The target is the F subunit of the vacuolar H+-transporting two-sector ATPase from Vulcanisaeta.

Target sequence: MSENVRAVVLGDEHTVYTFKLLGFEGRVINENENILAIIKELSVEEGVGAILITSNLVDRVREDFDKLRMKMRKPMLIEIPSLREMKFKEVNYLAILRSVLGI

Starting minibinder sequence: GTPEEHKKLDEEAAKAVNILVGVADHILKLIPAGGLPQFLDEFNEVKGKFASVLYRLAVDGKTLTVEEKKQALKDLHDILIDFVKVYNKVMEAS

Modelled complex:
């Protein structure tokens, strides 16, 4: 229950900084870094239960990422929105709530 | 609190909620497929926490203070960790 489960964010400077404020670990990924190698390295670190990766990084390696996600059972690989996607329109929380409740 | 603080927190809450919807959907698909109904009670408990935060955002969102929005974000972070713990248990059992 209170195990030390780590969630690590991979992304651009803005995204990583934002998620660190929320208590996540984060690593800014440069253009020349091997994303898949970093994911595999993190996947064997103790306590890492989730890796959150921005969509722009996933897009660079999409086919291989999807294969890895299907093959690798742990940690959970979560694709997150990259950037200040300026199109974050107002979220319909009531519609999401109905969906969560199964209505 | 300032309008800029509110805007930042609203954007972060929206991001967190969208992530949680995807995470919850992913885990839910794994439980029936793996024949692992023993995890449904724990999964539904976490969904209940998520629904509680969604209710606050849906009903009270325009009147929440900065401090209340910060608490909602912390709750969403804790809910993500709880979902990941369920996911890990499902994977260990499968």
């Amino acid at each position: 229950m209170s195990e030390n489960v780590r969630a690590v964010v991979l992304g651009d400077e803005h995204t990583v900084y934002t998620f660190k404020l929320l208590g996540f670990e984060g690593r800014v990924i440069n253009e020349n870094e091997n994303i898949l190698a970093i994911i595999k390295e993190l996947s064997v670190e103790e306590g890492v239960g989730a890796i959150l990766i921005t969509s722009n990084l996933v897009d660079r390696v999409r086919e291989d990422f999807d294969k890895l996600r299907m093959k690798m059972r742990k940690p959970m690989l979560i694709e997150i929105p990259s950037l200040r996607e300026m199109k974050f329109k107002e979220v319909n929380y009531l519609a999401i709530l109905r969906s969560v409740l199964g209505i | 609190g300032t309008p800029e603080e509110h805007k930042k927190l609203d954007e972060e809450a929206a991001k967190a909620v969208n992530i949680l919807v995807g995470v919850a959907d992913h885990i839910l698909k794994l439980i029936p497929a793996g024949g692992l109904p023993q995890f449904l009670d724990e999964f539904n408990e976490v969904k209940g926490k998520f629904a509680s935060v969604l209710y606050r955002l849906a009903v009270d969102g325009k009147t929440l203070t900065v401090e209340e929005k910060k608490q909602a974000l912390k709750d969403l972070h804790d809910i993500l960790i709880d979902f990941v713990k369920v996911y890990n248990k499902v994977m260990e059992a499968s």

All structures and binding outcomes here are computed predictions, not measurements.

## Mutant 1: L80F

With L80F, the complex is predicted to form far more readily. On binder helix 3, Leu80 rests against target Phe24 alone, whereas phenylalanine also reaches target Ala7, Ala50, Leu52 and Ile78. The ring appears to fill a hydrophobic pocket on the target's strands that leucine only begins to occupy. This mutant becomes the running best.

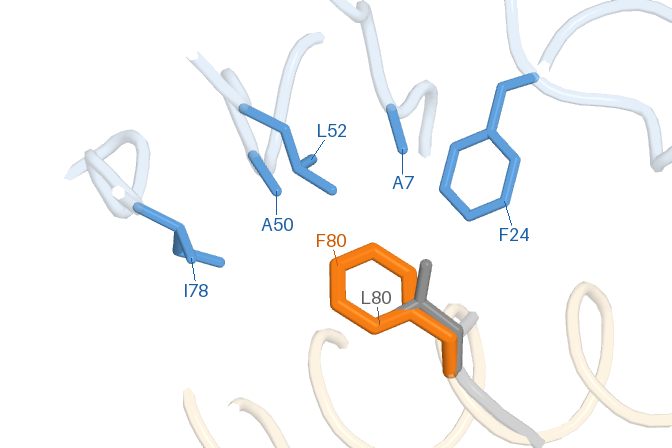
L80F with target Ala7, Phe24, Ala50, Leu52 and Ile78, showing the old side chain in gray, the new one in orange and target residues in blue. These views use one predicted model apiece and draw its polar contacts as dashes; the discussion ignores those that don't recur across predictions.

## Mutant 2: K15Q

Introducing K15Q is expected to lower binding. Lys15, on binder helix 1, lies along target Leu83, Met86 and Phe88 and hydrogen-bonds to the backbone of the first two. Glutamine gives up those bonds and settles against target Phe19, Pro81 and Leu83, where a polar amide probably earns little in return. Lysine stays.

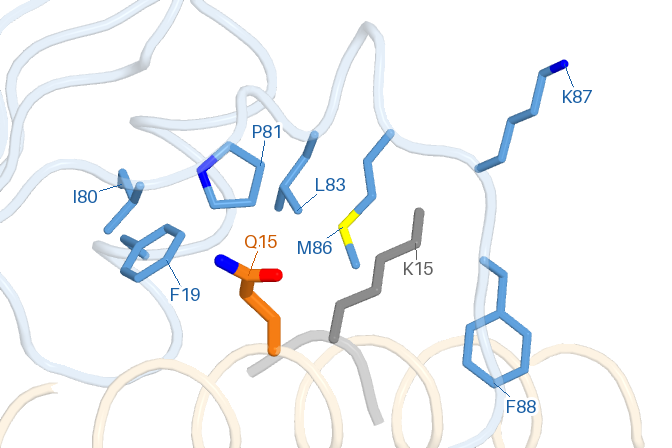
K15Q among target Phe19, Pro81, Leu83, Met86 and Phe88.

## Mutant 3: L20K

L20K is flagged by the prediction as probably far looser than the running best. Leu20 on binder helix 1 only grazes target Phe24, yet the lysine mutant cannot be placed reliably on the target. So slight a contact does not explain the loss, though a charge may be unwelcome in this nonpolar neighbourhood. The substitution is dropped.

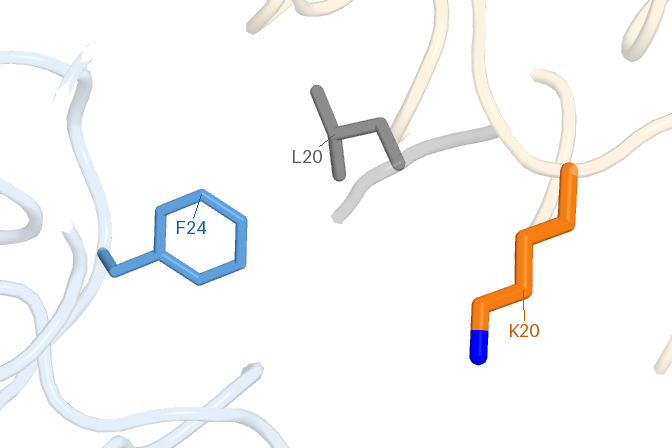
L20K near target Phe24, with the mutant laid onto the earlier design's pose.

## Mutant 4: K47A and L73I

Introduced together, K47A and L73I are a large setback for predicted binding. Position 47 on binder helix 2 brushes target Val100 with either side chain, and position 73 on helix 3 keeps its contact with target Leu22. The contacts offer no explanation, and the two effects cannot be separated. Neither substitution is kept.

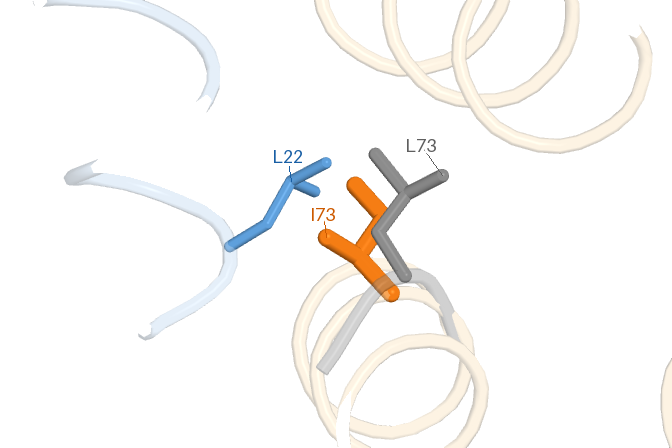
L73I beside target Leu22.

## Mutant 5: A14I

The A14I mutant's modelled grip on the target is looser than before. At this site on binder helix 1, alanine and isoleucine both meet target Phe88 and Val91, so the added bulk finds no new partner. Binder Lys15 also loses its hydrogen bond to the target's Met86 backbone, suggesting that the branched side chain disturbs the fit against this loop. Alanine stays.

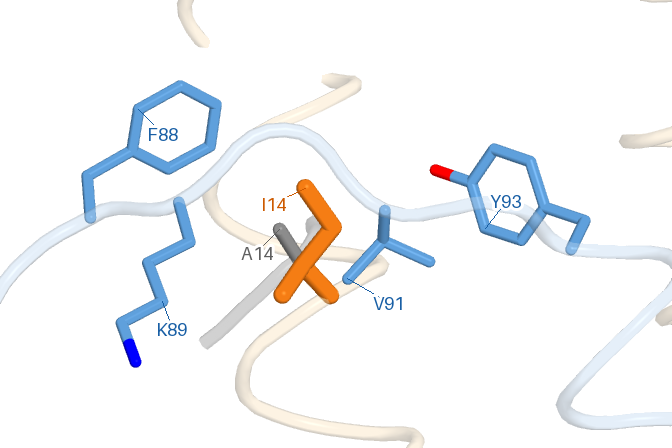
A14I with target Phe88, Lys89, Val91 and Tyr93.

## Mutant 6: N18L

Consider N18L, which is predicted to hurt binding. Asn18 on binder helix 1 makes glancing contact with target Met86, Val91 and Ile96, and leucine does no more with target Phe88, Val91 and Ile96. Meanwhile, binder Ala14 loses target Phe88. Extra hydrophobic surface seems to buy nothing without close packing, and asparagine is retained.

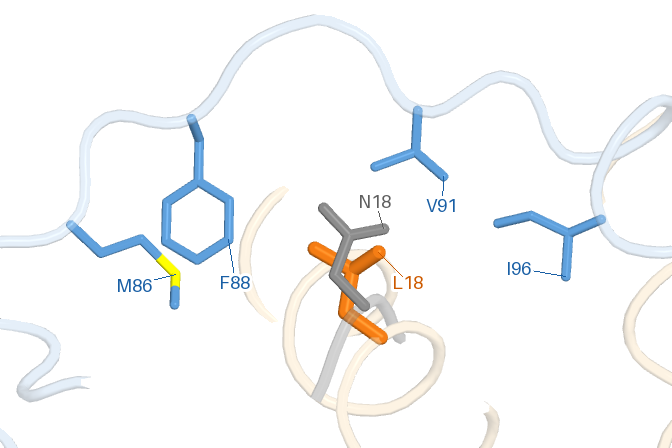
N18L with target Met86, Phe88, Val91 and Ile96.

## Mutant 7: H26R

With H26R, the modelled complex forms about as readily. His26 on binder helix 1 has no consistent partner in the running best. Arginine reaches target Met76 and hydrogen-bonds to the target's Leu77 backbone, but it also brings its positive charge close to target Arg69. Repulsion may cancel the gain, and the running best is unchanged.

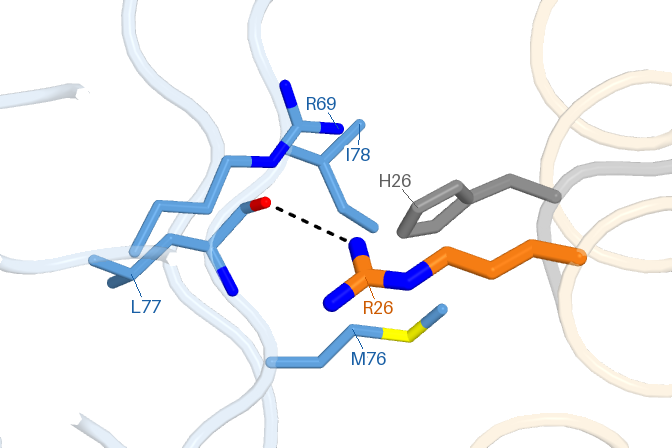
H26R with target Arg69, Met76, Leu77 and Ile78.

## Mutant 8: F80G

Introducing F80G is predicted to lower binding sharply. It removes the ring seated among target Ala7, Phe24, Ala50, Leu52 and Ile78, and no dependable bound arrangement emerges. Phenylalanine outranks both leucine and glycine here, consistent with a pocket that needs filling, although glycine may also destabilize binder helix 3. Phenylalanine stays.

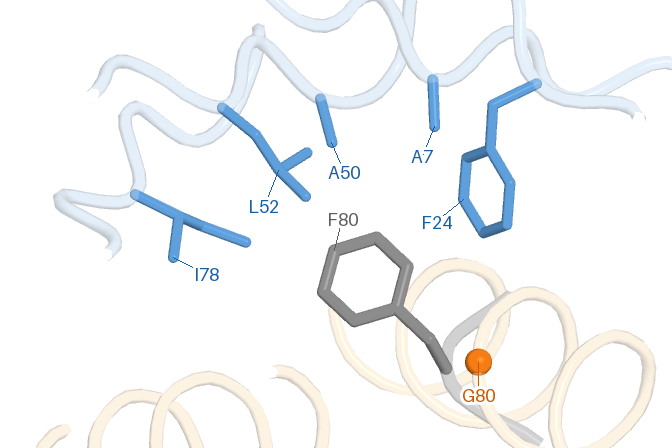
F80G with target Ala7, Phe24, Ala50, Leu52 and Ile78.

## Mutant 9: K47F

The prediction marks K47F as probably much looser than the running best. Lys47 on binder helix 2 only skims target Val100, and with phenylalanine the binder's placement becomes uncertain. The earlier mutant containing K47A also fares badly, so lysine may matter more than its light contact suggests, for reasons the structures leave open. It is retained.

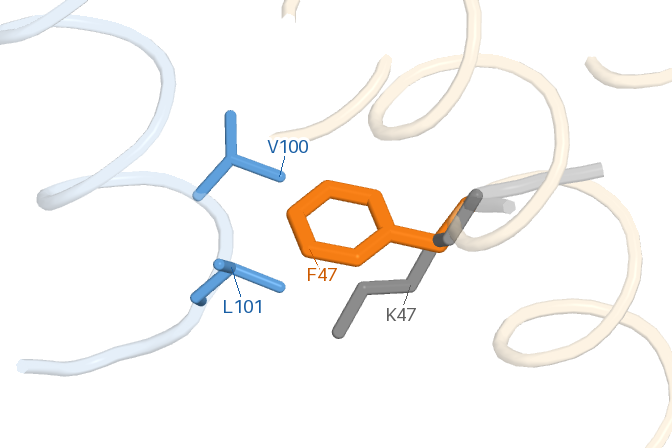
K47F near target Val100 and Leu101.

## Mutant 10: L54V

In this binder, L54V is a setback for computed binding. Leu54 on binder helix 2 sits against Ile96 and Leu97 of the target's C-terminal helix. Valine keeps both and adds target Tyr93, but binder Ala58 loses target Leu94. The shorter, beta-branched side chain may seat the two helices less snugly, and it generally suits a helix less well. Leucine stays.

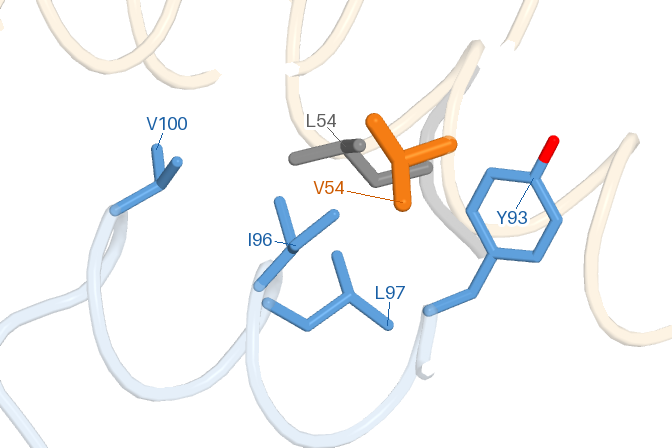
L54V with target Tyr93, Ile96, Leu97 and Val100.

## Mutant 11: V17E and I27Q

With V17E and I27Q, the binder's predicted grip is looser than before. Both sites on binder helix 1 keep their partners, target Tyr93 and Met76 respectively, and the glutamate adds a hydrogen bond to that tyrosine. Stripping water from two polar side chains plausibly costs more than the bond repays, but either substitution could be responsible. Both are dropped.

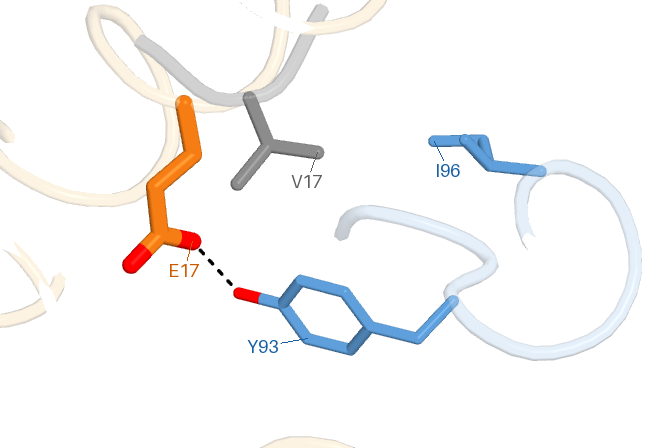
V17E with target Tyr93 and Ile96.

## Mutant 12: K15L

Now take K15L, which is predicted to help binding greatly. Leucine on binder helix 1 gives up lysine's hydrogen bonds and its contact with target Phe88, keeps target Leu83 and Met86, and adds target Phe19 and Pro81. Glutamine reaches much the same patch and ranks below lysine, so the gain probably comes from covering it with a nonpolar side chain. K15L joins L80F in the running best.

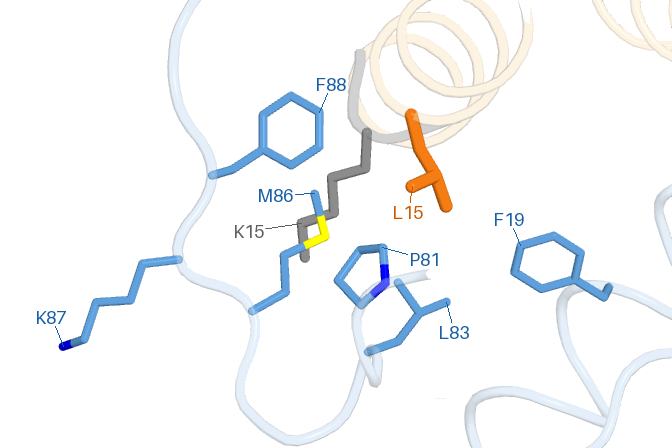
K15L among target Phe19, Pro81, Leu83, Met86 and Phe88.

## Mutant 13: F80Y and I81S

With F80Y and I81S, the complex is expected to form far less readily. On binder helix 3, Phe80 occupies its hydrophobic pocket while Ile81 lightly touches target Val5 and Ala7. The mutant gives no trustworthy complex to compare. Tyrosine may bury an unpaired hydroxyl, and serine removes nonpolar surface, but neither is tested alone. The pair is not kept.

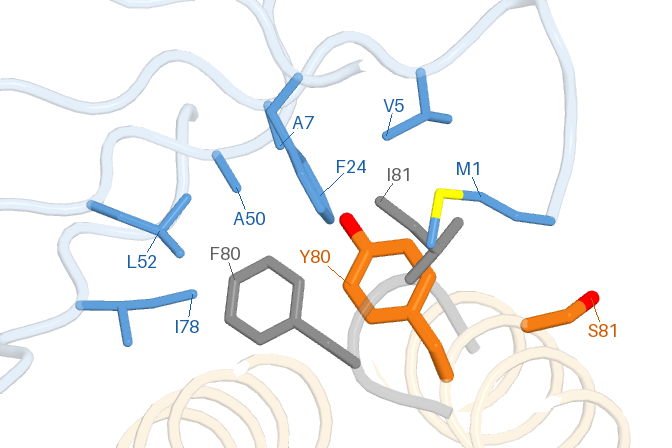
F80Y and I81S with target Val5, Ala7, Phe24, Ala50, Leu52 and Ile78.

## Mutant 14: E11N and L15G

Introducing E11N and L15G lowers predicted binding. On binder helix 1, Glu11 leans on target Phe88, whereas asparagine finds no lasting contact. Glycine merely skirts target Leu83 and Phe88, abandoning leucine's packing against target Phe19, Pro81, Leu83 and Met86. That loss fits a preference for a nonpolar side chain at binder position 15, though E11N may contribute. Neither is carried forward.

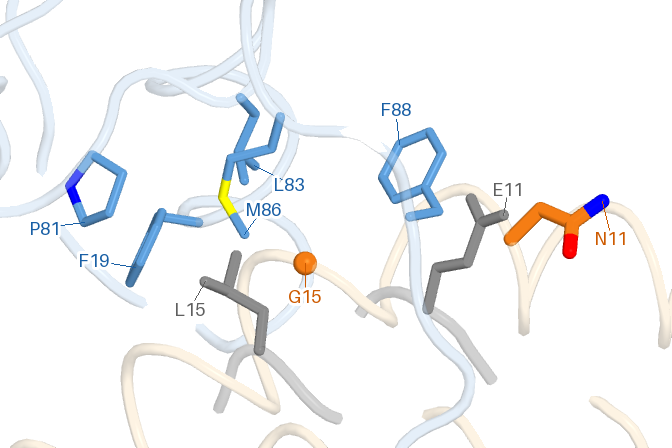
E11N and L15G with target Phe19, Pro81, Leu83, Met86 and Phe88.

## Mutant 15: A16L and E92D

A16L with E92D is computed to be probably tighter than the running best. Ala16 on binder helix 1 has no steady partner, while leucine reaches target Leu22 and Phe24. Near the end of binder helix 3, aspartate preserves glutamate's salt bridge to target Lys74. The added hydrophobic packing is a plausible explanation, but no mutant separates the substitutions. Both enter the running best.

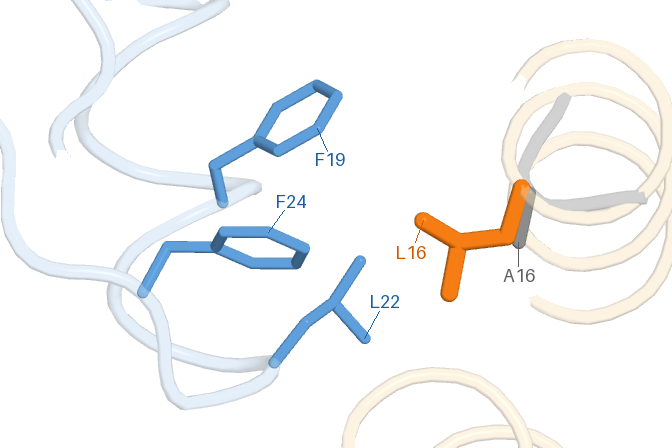
A16L with target Phe19, Leu22 and Phe24.

## Mutant 16: Y55V

Introduced into this binder, Y55V is roughly neutral for predicted binding. Tyrosine and valine at this site on binder helix 2 both rest on target Leu97, which suggests that the contact needs neither the ring nor its hydroxyl. The running best keeps tyrosine.

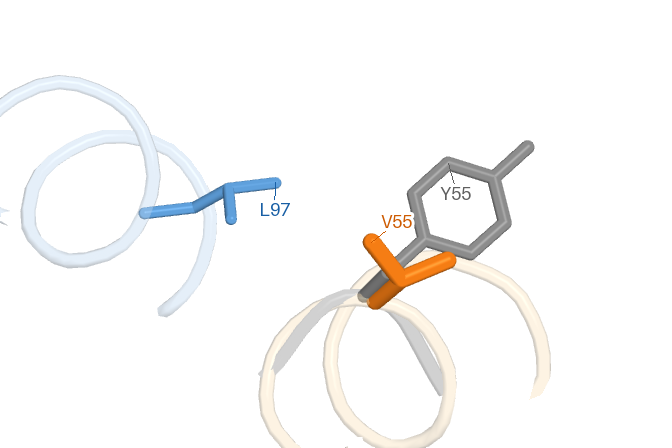
Y55V beside target Leu97.

## What the target favors

The best design overall carries K15L, A16L, L80F and E92D. It is predicted to bind far better than the start, and its interface is modelled with confidence.

Final sequence: GTPEEHKKLDEEAALLVNILVGVADHILKLIPAGGLPQFLDEFNEVKGKFASVLYRLAVDGKTLTVEEKKQALKDLHDIFIDFVKVYNKVMDAS

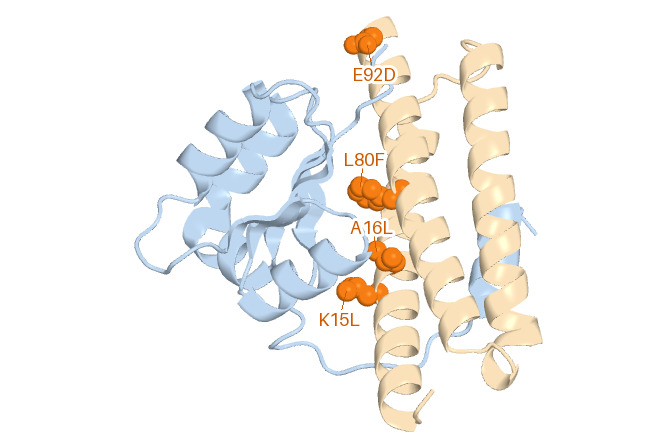
The whole final complex, with the target in pale blue, the binder in pale orange and the side chains that differ from the start as orange spheres.

Above all, the predictions favor nonpolar side chains that fit the target's hydrophobic patches. The clearest cases are phenylalanine at binder position 80, in the pocket beside target Phe24, and leucine at position 15, between target Phe19 and the loop from Pro81 to Met86. Binder Leu16, against target Leu22 and Phe24, and binder Asp92, bridging to target Lys74, are favored as a pair.

Elsewhere on the binder, the predictions favor keeping a small alanine at 14, asparagine at 18, leucine at 20 and 54, and lysine at 47. Support for binder Glu11, Val17, Ile27, Leu73 and Ile81 comes only from double mutants, while position 26 tolerates arginine and position 55 valine. The predictions argue against emptying the pocket at binder position 80, placing polar or charged groups against nonpolar surfaces, and adding hydrophobic bulk that gains no close packing.